# Reshaping a Nanobody Interface on a Ferredoxin Subunit

The target is the ferredoxin subunit of a non-heme iron oxygenase from Alicyclobacillaceae.

Target sequence: MTWIPIGKETEVPLAEMKRFTVEDTDIAVYHLNKGWYASIDLCTHQDCSLVEGEIENEEIVCPCHGGAFNIVTGKATRMPCVAPVETFPIRVVNGLIEVDFT

Starting nanobody sequence: QVQLVESGGGLAKPGGSLRLSCVATGTISKYSVMGWYRQAPGKDRELVAEIWPTGSTDYADSVKGRFTISRDDAKNAVYLQMSDLKSEDTAVYYCNIIESVGSYRDPSLEEYWGQGTRVTVSS

Computed backbone of the complex, before any changes:
Amino acid sequence: MTWIPIGKETEVPLAEMKRFTVEDTDIAVYHLNKGWYASIDLCTHQDCSLVEGEIENEEIVCPCHGGAFNIVTGKATRMPCVAPVETFPIRVVNGLIEVDFT
Amino acid sequence: QVQLVESGGGLAKPGGSLRLSCVATGTISKYSVMGWYRQAPGKDRELVAEIWPTGSTDYADSVKGRFTISRDDAKNAVYLQMSDLKSEDTAVYYCNIIESVGSYRDPSLEEYWGQGTRVTVSS
Repeated sequence: MTWIPIGKETEVPLAEMKRFTVEDTDIAVYHLNKGWYASIDLCTHQDCSLVEGEIENEEIVCPCHGGAFNIVTGKATRMPCVAPVETFPIRVVNGLIEVDFT
Repeated sequence: QVQLVESGGGLAKPGGSLRLSCVATGTISKYSVMGWYRQAPGKDRELVAEIWPTGSTDYADSVKGRFTISRDDAKNAVYLQMSDLKSEDTAVYYCNIIESVGSYRDPSLEEYWGQGTRVTVSS
């Protein structure tokens, strides 16, 4: 397990999300009331960025065709999305956002 | 015990250039955040530049376009190329490295500071 610092917590205010690129991988980071979550940014249905969509409660609505995923689990929750998105452990330590890709 | 050793400071004229180097003893994670801070006499220490494991960089507005931070993880080193130096760049420059330590369930950060290298820019 390897925690990678990717940015400052102030870059993602409550109820917002932001894309971070780690090496060649785009990651969506979500700051929800329940805590911090991270997933792959690329929608599994189409080549669309999830951070360009809308957060609805604990779901992320893909901007291209209106599919959605549960942010906590990565499971597809709304057609046309069927396959889940990969999620990653995430934490905030002393104001730094860290993600585990292992 | 990690120790940071800065070098490359000194006297420069306005418009001149200097390159600061900072080398860590021991092993530093490639997933560390590395940076340069500076402190002028009677002023608070301020961030100059930082570089993340992602390769992302941040600069103070006062140095954008003039300073470039870089890192060499194989050498445990971070560098600051300073160009177009101005008198307001006069300060002691400090190297800073932050790395994640602790367990998966009990995370923490270790923060290391160098002793500083003086940069003086004057006619």

Residues are numbered sequentially along each chain as shown, not by an antibody scheme. Every structure described here, and every gain, loss or lack of change in binding, is a computational estimate and not a measurement.

## Three loops on the target surface

The first candidate carried T54S/S100Y/P107D. In the starting nanobody, Thr54 in CDR2 packed against target Ile6 and Val22. In CDR3, Ser100 hydrogen-bonded to target Arg91 and Glu98, while Pro107 lay against target Arg91 and Val93. The sequence containing T54S/S100Y/P107D was predicted to bind the target much more loosely, so the starting design remained the running best. The model could not place this candidate reliably on the target, so no new contacts can be read. The three mutations came together, and none can be singled out.

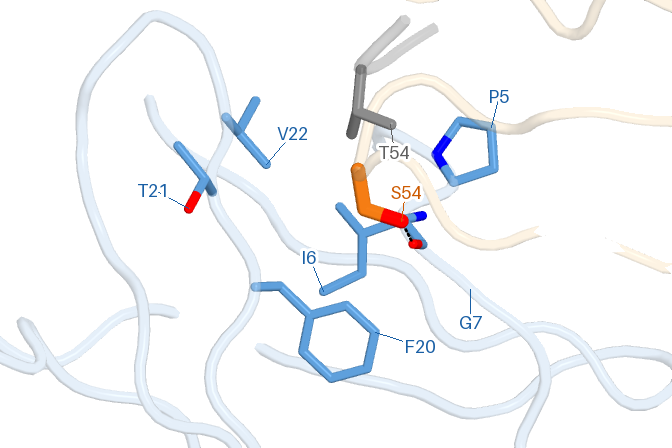
T54S, with the old side chain in gray, the new one in orange and target residues including Ile6, Phe20 and Val22 in blue. In every panel, a dashed line is a polar contact in that particular model; the discussion ignores those that don't recur across predictions.

The next candidate combined Y31F/P107I/S108G. Tyr31, in CDR1, packed on target Thr2 and Ile4; Pro107 touched Arg91 and Val93; Ser108 made only slight contact with Val93. Once Y31F/P107I/S108G was made, the predicted interaction with the target was severely undermined, and the running best stood. Again the computed structure offered no dependable placement. Y31F removes only a hydroxyl and keeps the ring, but its own share of the loss cannot be separated from that of the CDR3 mutations.

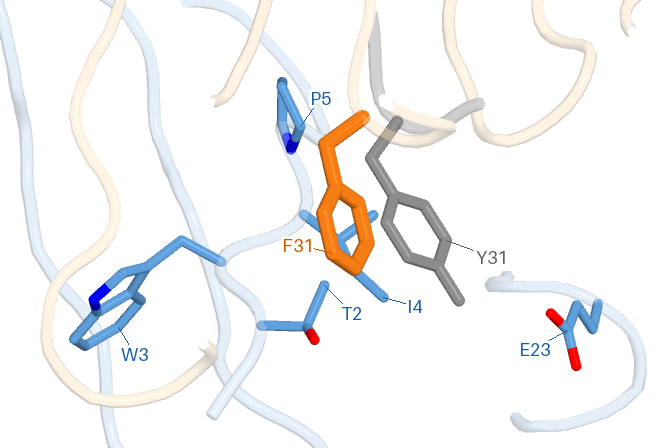
Y31F, laid onto the pose of the earlier design, with target residues Thr2, Ile4 and Glu23 among those drawn.

Y31I was then tried alone, replacing the same tyrosine and its packing on target Thr2 and Ile4. The verdict on Y31I was that it was strongly destabilizing for predicted binding, and it was not carried forward. No trustworthy interface was modelled. Because this was a single mutation, the loss belongs to it; a likely reason is that isoleucine has neither the aromatic ring nor the hydroxyl of tyrosine.

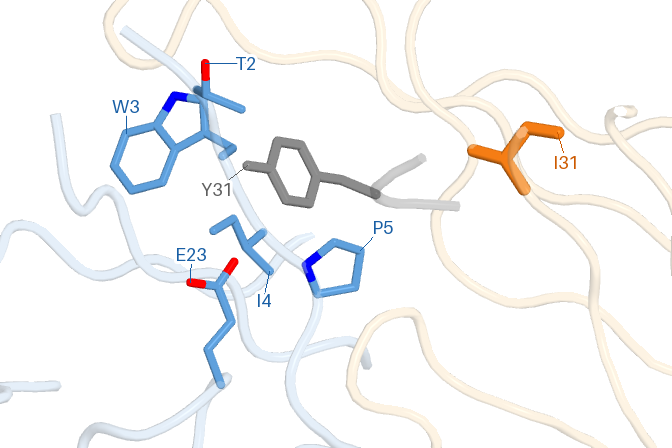
Y31I, laid onto the pose of the earlier design, with target residues Thr2, Ile4 and Pro5 among those drawn.

## Position 52 in CDR2 and position 104 in CDR3

W52F changed the CDR2 residue with the widest reach, a tryptophan packed on target Pro5, Ile6, Gly7, Lys8 and Leu96. What W52F produced, where the target was concerned, was tighter predicted binding, and this candidate became the running best. Phe52 kept all of those contacts except the one with Lys8, while binder Asp58 gained a salt bridge to that lysine. Perhaps the smaller aromatic ring preserved most of the nonpolar packing while leaving Lys8 to an acidic partner.

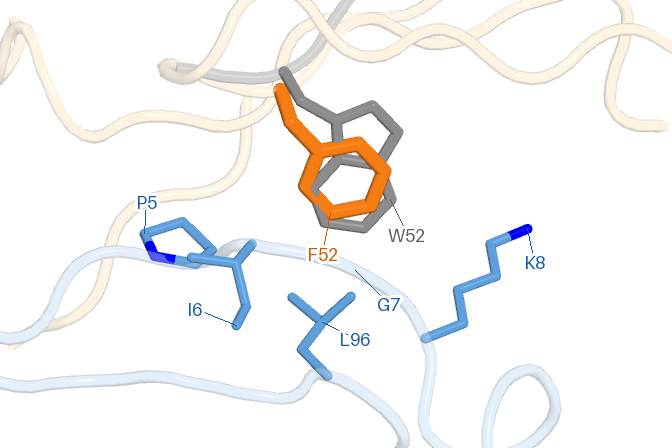
W52F, with target residues Pro5, Ile6, Gly7, Lys8 and Leu96.

Y104D altered CDR3. In the running best, Tyr104 packed on target Met1 and Trp3, hydrogen-bonded to target Asp100, and made a hydrogen bond to Arg91 through its own backbone. The Y104D variant was predicted to leave the binder better able to bind the target, and it was carried forward. Asp104 still packed on Met1 and now hydrogen-bonded to Trp3, though the contacts with Arg91 and Asp100 were no longer listed. The gain may reflect a negative charge placed in the neighborhood of Arg91, but these contacts alone do not prove it.

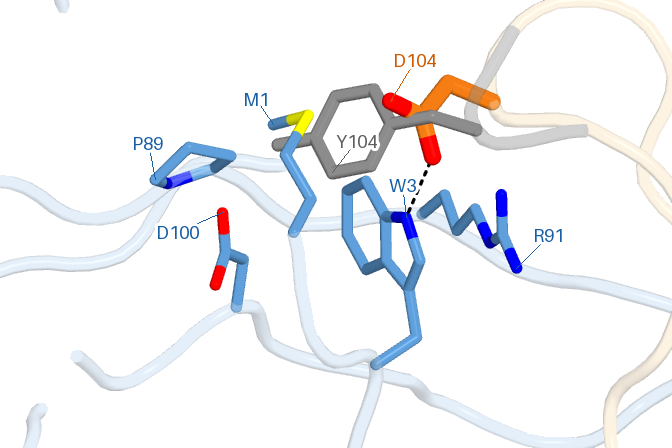
Y104D, with target residues Met1, Trp3, Arg91 and Asp100 among those drawn.

## CDR1 beside target Glu23

K30R exchanged one positively charged CDR1 residue for another. Lys30 had no lasting contact with the target. Within the binder, the K30R change was predicted to leave affinity for the target about the same, so the running best was kept. Arg30 did form a salt bridge with target Glu23, yet this added no clear benefit. One possibility is that a charge pair exposed to water repays little of what it costs to form.

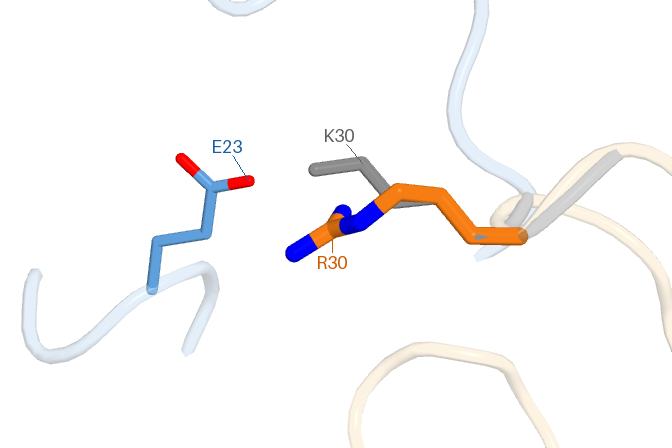
K30R, with target residue Glu23.

Next came Y31R/P107N/L109Y. Tyr31 packed on target Thr2 and Ile4 and, in this running best, also hydrogen-bonded to Glu23. In CDR3, Pro107 packed on Arg91 and Val93, and Leu109 on Val93, Asn94 and Leu96. The sequence containing Y31R/P107N/L109Y was predicted to bind the target far more loosely, and it was set aside. The modelled complex was too uncertain to show what replaced the old contacts. Arginine could in principle pair with Glu23, but it lacks an aromatic ring; the effects of the three mutations remain entangled.

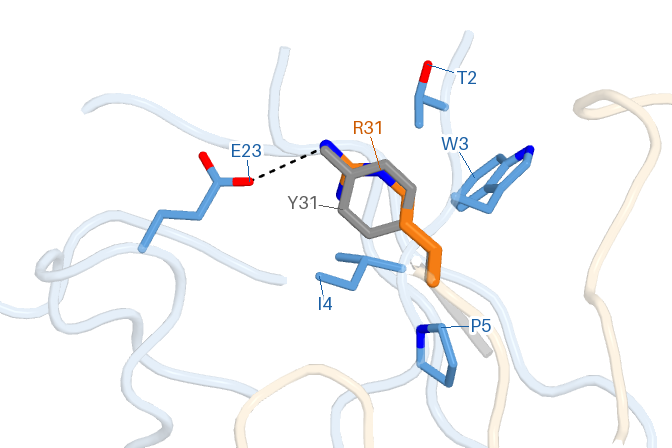
Y31R, with target residues Thr2, Ile4 and Glu23 among those drawn.

## The CDR2 rim and the CDR3 loop

T54F/S56N/S103D changed two CDR2 residues and one in CDR3. Thr54 packed on target Ile6 and Val22, Ser56 had no steady contact, and Ser103 only grazed Arg91. Once T54F/S56N/S103D was made, the interaction with the target was predicted to be strengthened, and all three mutations were carried forward. Phe54 packed on Ile4, Val22 and Glu23. Asn56 packed on Phe20 and hydrogen-bonded to Glu11 and to the backbone of Ile6. Asp103 still only grazed Arg91, and Ser100 lost its hydrogen bond to that arginine. Added nonpolar surface at 54 and a longer polar side chain at 56 plausibly helped, but the trial does not divide the credit.

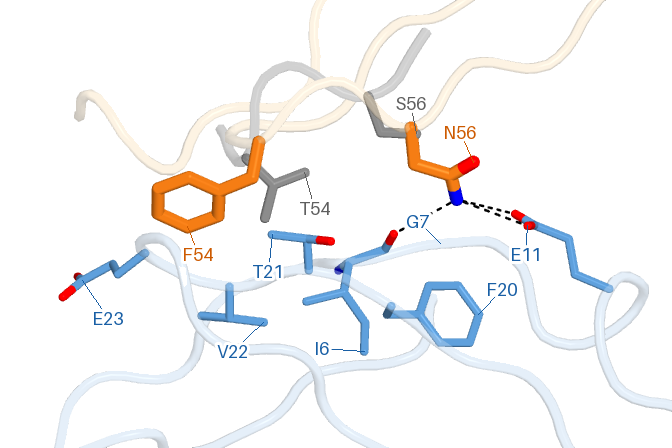
T54F and S56N, with target residues Ile6, Glu11, Phe20, Val22 and Glu23 among those drawn.

P107G removed the CDR3 proline that packed on target Arg91 and Val93. The verdict on P107G was that it was neutral for predicted binding, and the running best was retained. Gly107 made only faint contact with those two residues. Elsewhere, binder Ser100 and the backbone of Asp104 gained hydrogen bonds to Arg91, while Asp104 lost its hydrogen bond to Trp3. These exchanges may roughly have offset the lost packing.

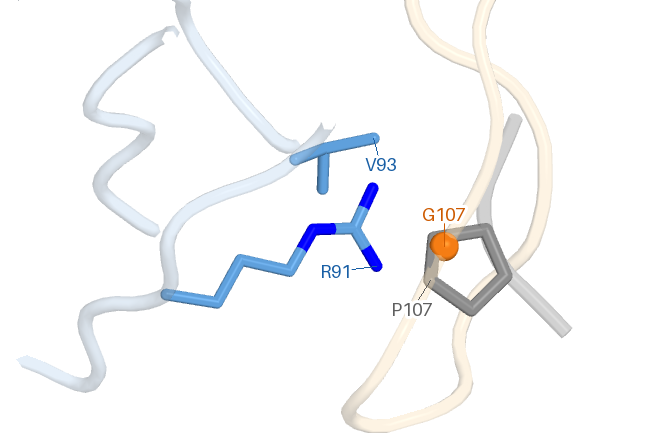
P107G, with target residues Arg91 and Val93.

I98Y enlarged a CDR3 side chain that had made only slight contact with target Leu96. What I98Y produced, where the target was concerned, was tighter predicted binding, and the mutation was carried forward. Tyr98 packed firmly on Leu96. At the same time, Pro107 no longer packed on Arg91, and Leu109 lost its contacts with Val93 and Leu96. The larger aromatic surface against leucine probably outweighed those losses.

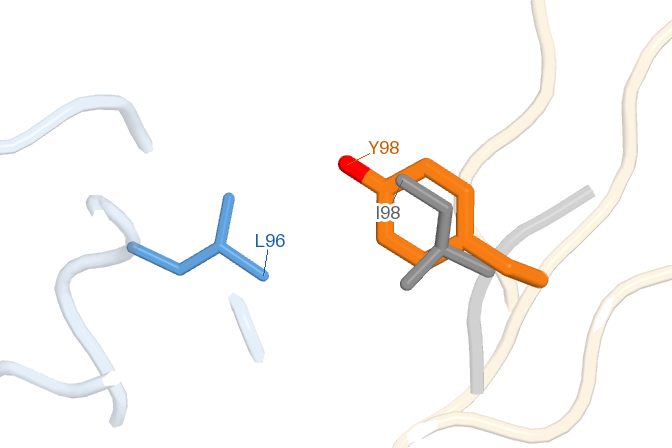
I98Y, with target residue Leu96.

## The center of CDR2 and its neighbors

F52Y added a hydroxyl to the phenylalanine now packed on target Pro5, Ile6, Gly7, Lys8 and Leu96. The F52Y variant was predicted to leave the binder less able to bind the target, and Phe52 stayed. Tyr52 kept every contact but that with Lys8, against which binder Asp58 now packed. The added polarity may have suited this largely nonpolar patch poorly.

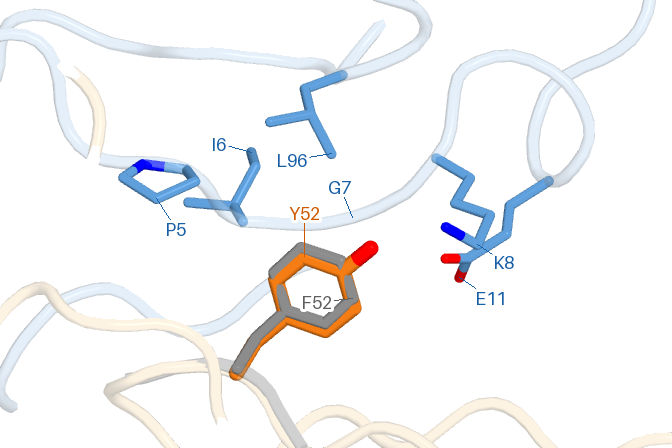
F52Y, with target residues Pro5, Ile6, Lys8 and Leu96 among those drawn.

Y31W/F52V/D58L altered three contact residues: Tyr31 on target Thr2 and Ile4, Phe52 on its broad patch, and Asp58 in a salt bridge with Lys8. Within the binder, the Y31W/F52V/D58L change was predicted to decrease affinity for the target greatly, and it was rejected. Trp31 kept the contacts with Thr2 and Ile4, but Val52 reached only Pro5 and Ile6, and Leu58 packed on Lys8 without a charge to offer it. Val33 gained packing on Leu96, and Asp104 gained packing on Met1 and a backbone hydrogen bond to Arg91. The smaller side chain at 52 and the missing charge at 58 are both plausible causes.

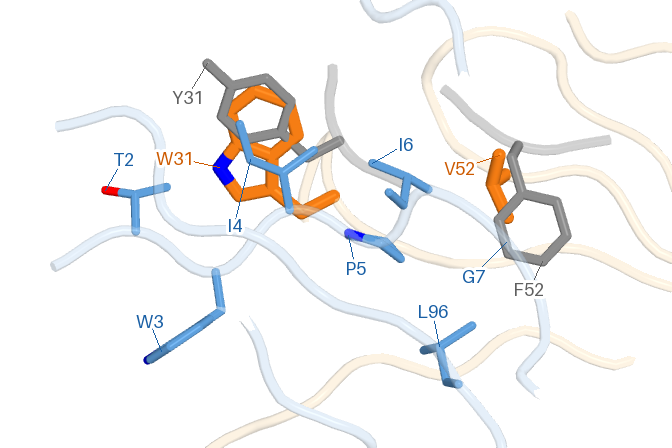
F52V and Y31W, with target residues Thr2, Ile4, Pro5, Ile6 and Leu96 among those drawn.

The candidate N56T/D103Y/D104F spanned CDR2 and CDR3. Asn56 hydrogen-bonded to target Glu11 and to the backbone of Ile6; Asp103 lay lightly against Arg91; Asp104 hydrogen-bonded to Trp3 and formed a salt bridge with Arg91. The sequence containing N56T/D103Y/D104F was predicted to bind the target much more loosely, and the running best was unchanged. Thr56 kept only the bond to the Ile6 backbone. Tyr103 still made slight contact with Arg91, while Phe104 packed on Met1 and Trp3 and met Arg91 only through a backbone hydrogen bond. Asp58 also packed on Lys8. Loss of the acidic partner for Arg91 may have contributed, though the mutations were not tested apart.

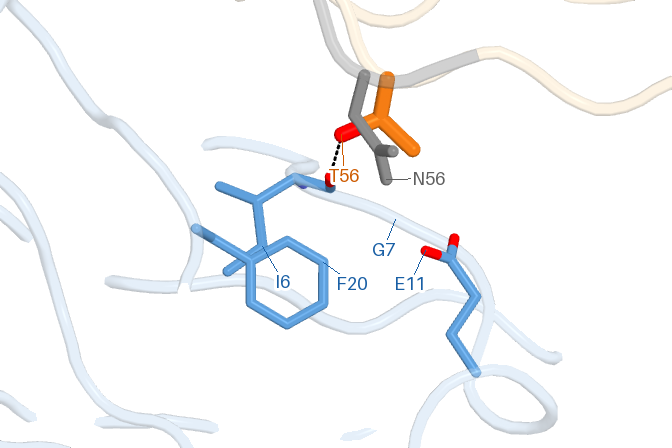
N56T, with target residues Ile6, Glu11 and Phe20 among those drawn.

## CDR1 and CDR2 in the improved background

Y31I was tested again, now with the accumulated mutations around it; Tyr31 still packed on target Thr2 and Ile4. Once Y31I was made, the predicted interaction with the target was again severely undermined, and Tyr31 was retained. This time the contacts could be read: Ile31 packed on Ile4 alone. The smaller, non-aromatic side chain likely covered too little of this site.

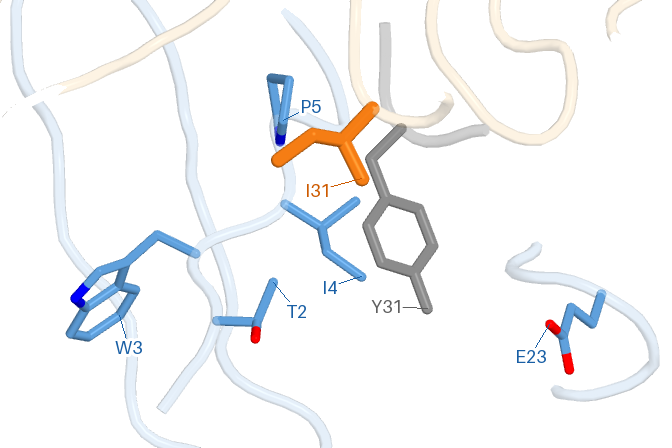
Y31I in the later background, with target residues Thr2, Ile4 and Glu23 among those drawn.

N56S/R105E/D106E shortened Asn56, which hydrogen-bonded to target Glu11 and the Ile6 backbone, and changed two CDR3 residues without steady target contacts. The verdict on N56S/R105E/D106E was that it was strongly destabilizing for predicted binding, and it was not adopted. Ser56 kept the bond to Glu11 but lost the one to Ile6. Glu105 and Glu106 made no steady contacts, while Lys30 gained a salt bridge with Glu23 and Asp58 packed on Lys8. The contacts do not fully explain so large a loss.

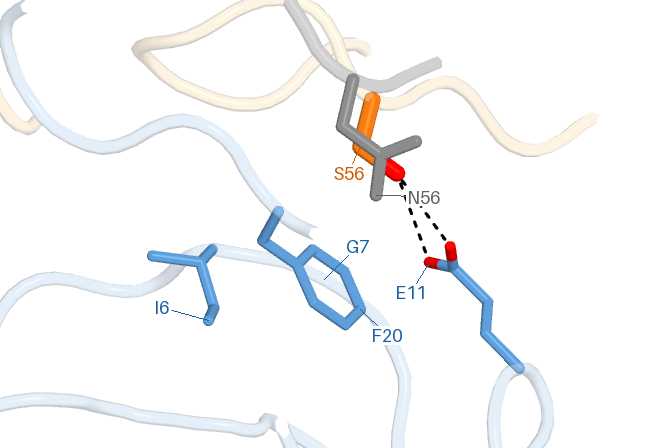
N56S, with target residues Ile6, Glu11 and Phe20 among those drawn.

K30V/F52H/D58G replaced Lys30, which had no steady contact, Phe52 on its nonpolar patch, and Asp58 in its salt bridge with target Lys8. What K30V/F52H/D58G produced, where the target was concerned, was much weaker predicted binding, and the running best survived. No reliable arrangement at the interface emerged. Losing a nonpolar ring at 52 and an acid at 58 offers a reasonable explanation, but not a separable one.

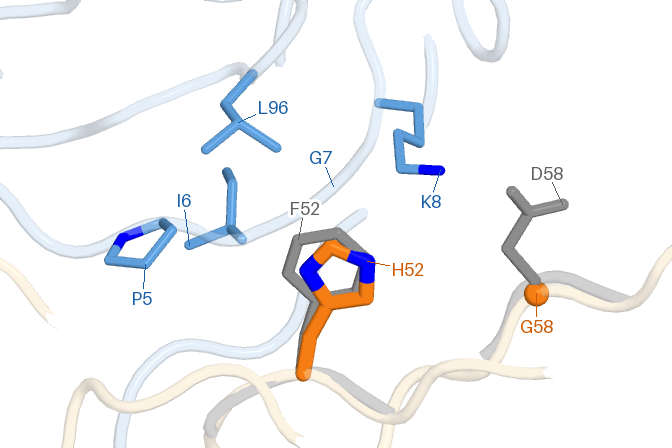
F52H and D58G, laid onto the pose of the earlier design, with target residues Pro5, Ile6, Lys8 and Leu96 among those drawn.

## The final design

The overall best was the candidate formed when I98Y joined W52F, Y104D and T54F/S56N/S103D. It was predicted to bind far better than the starting nanobody.

Final sequence: QVQLVESGGGLAKPGGSLRLSCVATGTISKYSVMGWYRQAPGKDRELVAEIFPFGNTDYADSVKGRFTISRDDAKNAVYLQMSDLKSEDTAVYYCNIYESVGDDRDPSLEEYWGQGTRVTVSS

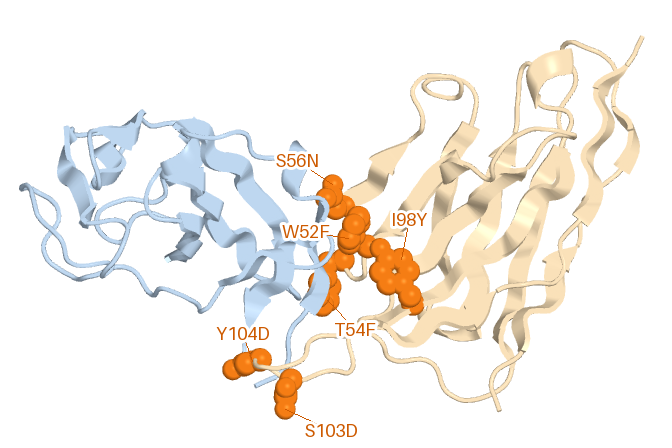
The whole final complex, with the target in pale blue, the binder in pale orange and the side chains that differ from the start as orange spheres.

## What this target wants from a binder

The predictions favor an aromatic, largely nonpolar side chain at binder position 52, against target Pro5, Ile6, Gly7 and Leu96. Phenylalanine did better than tryptophan or tyrosine in single changes; valine and histidine appeared only in losing combinations. At position 31, tyrosine is favored over isoleucine, which failed alone in two backgrounds. Phenylalanine, tryptophan and arginine were never tested there alone. Tyrosine at 98 is favored over isoleucine, beside target Leu96.

Charge matters too. Target Lys8 faces binder Glu50 and Asp58, and the predictions favor keeping acids there, although Asp58 was changed only alongside other residues. Aspartate at 104 is favored over tyrosine near target Arg91. Phenylalanine at 54 and asparagine at 56 look useful against Val22 and against Glu11 and the Ile6 backbone, but they arrived together with S103D, so their separate value is uncertain.

Position 107 tolerated glycine, and position 30 gained nothing clear from arginine despite its new salt bridge. The predictions therefore advise against judging a mutation by one added contact, against giving up the ring at 31, and against adding polarity at 52.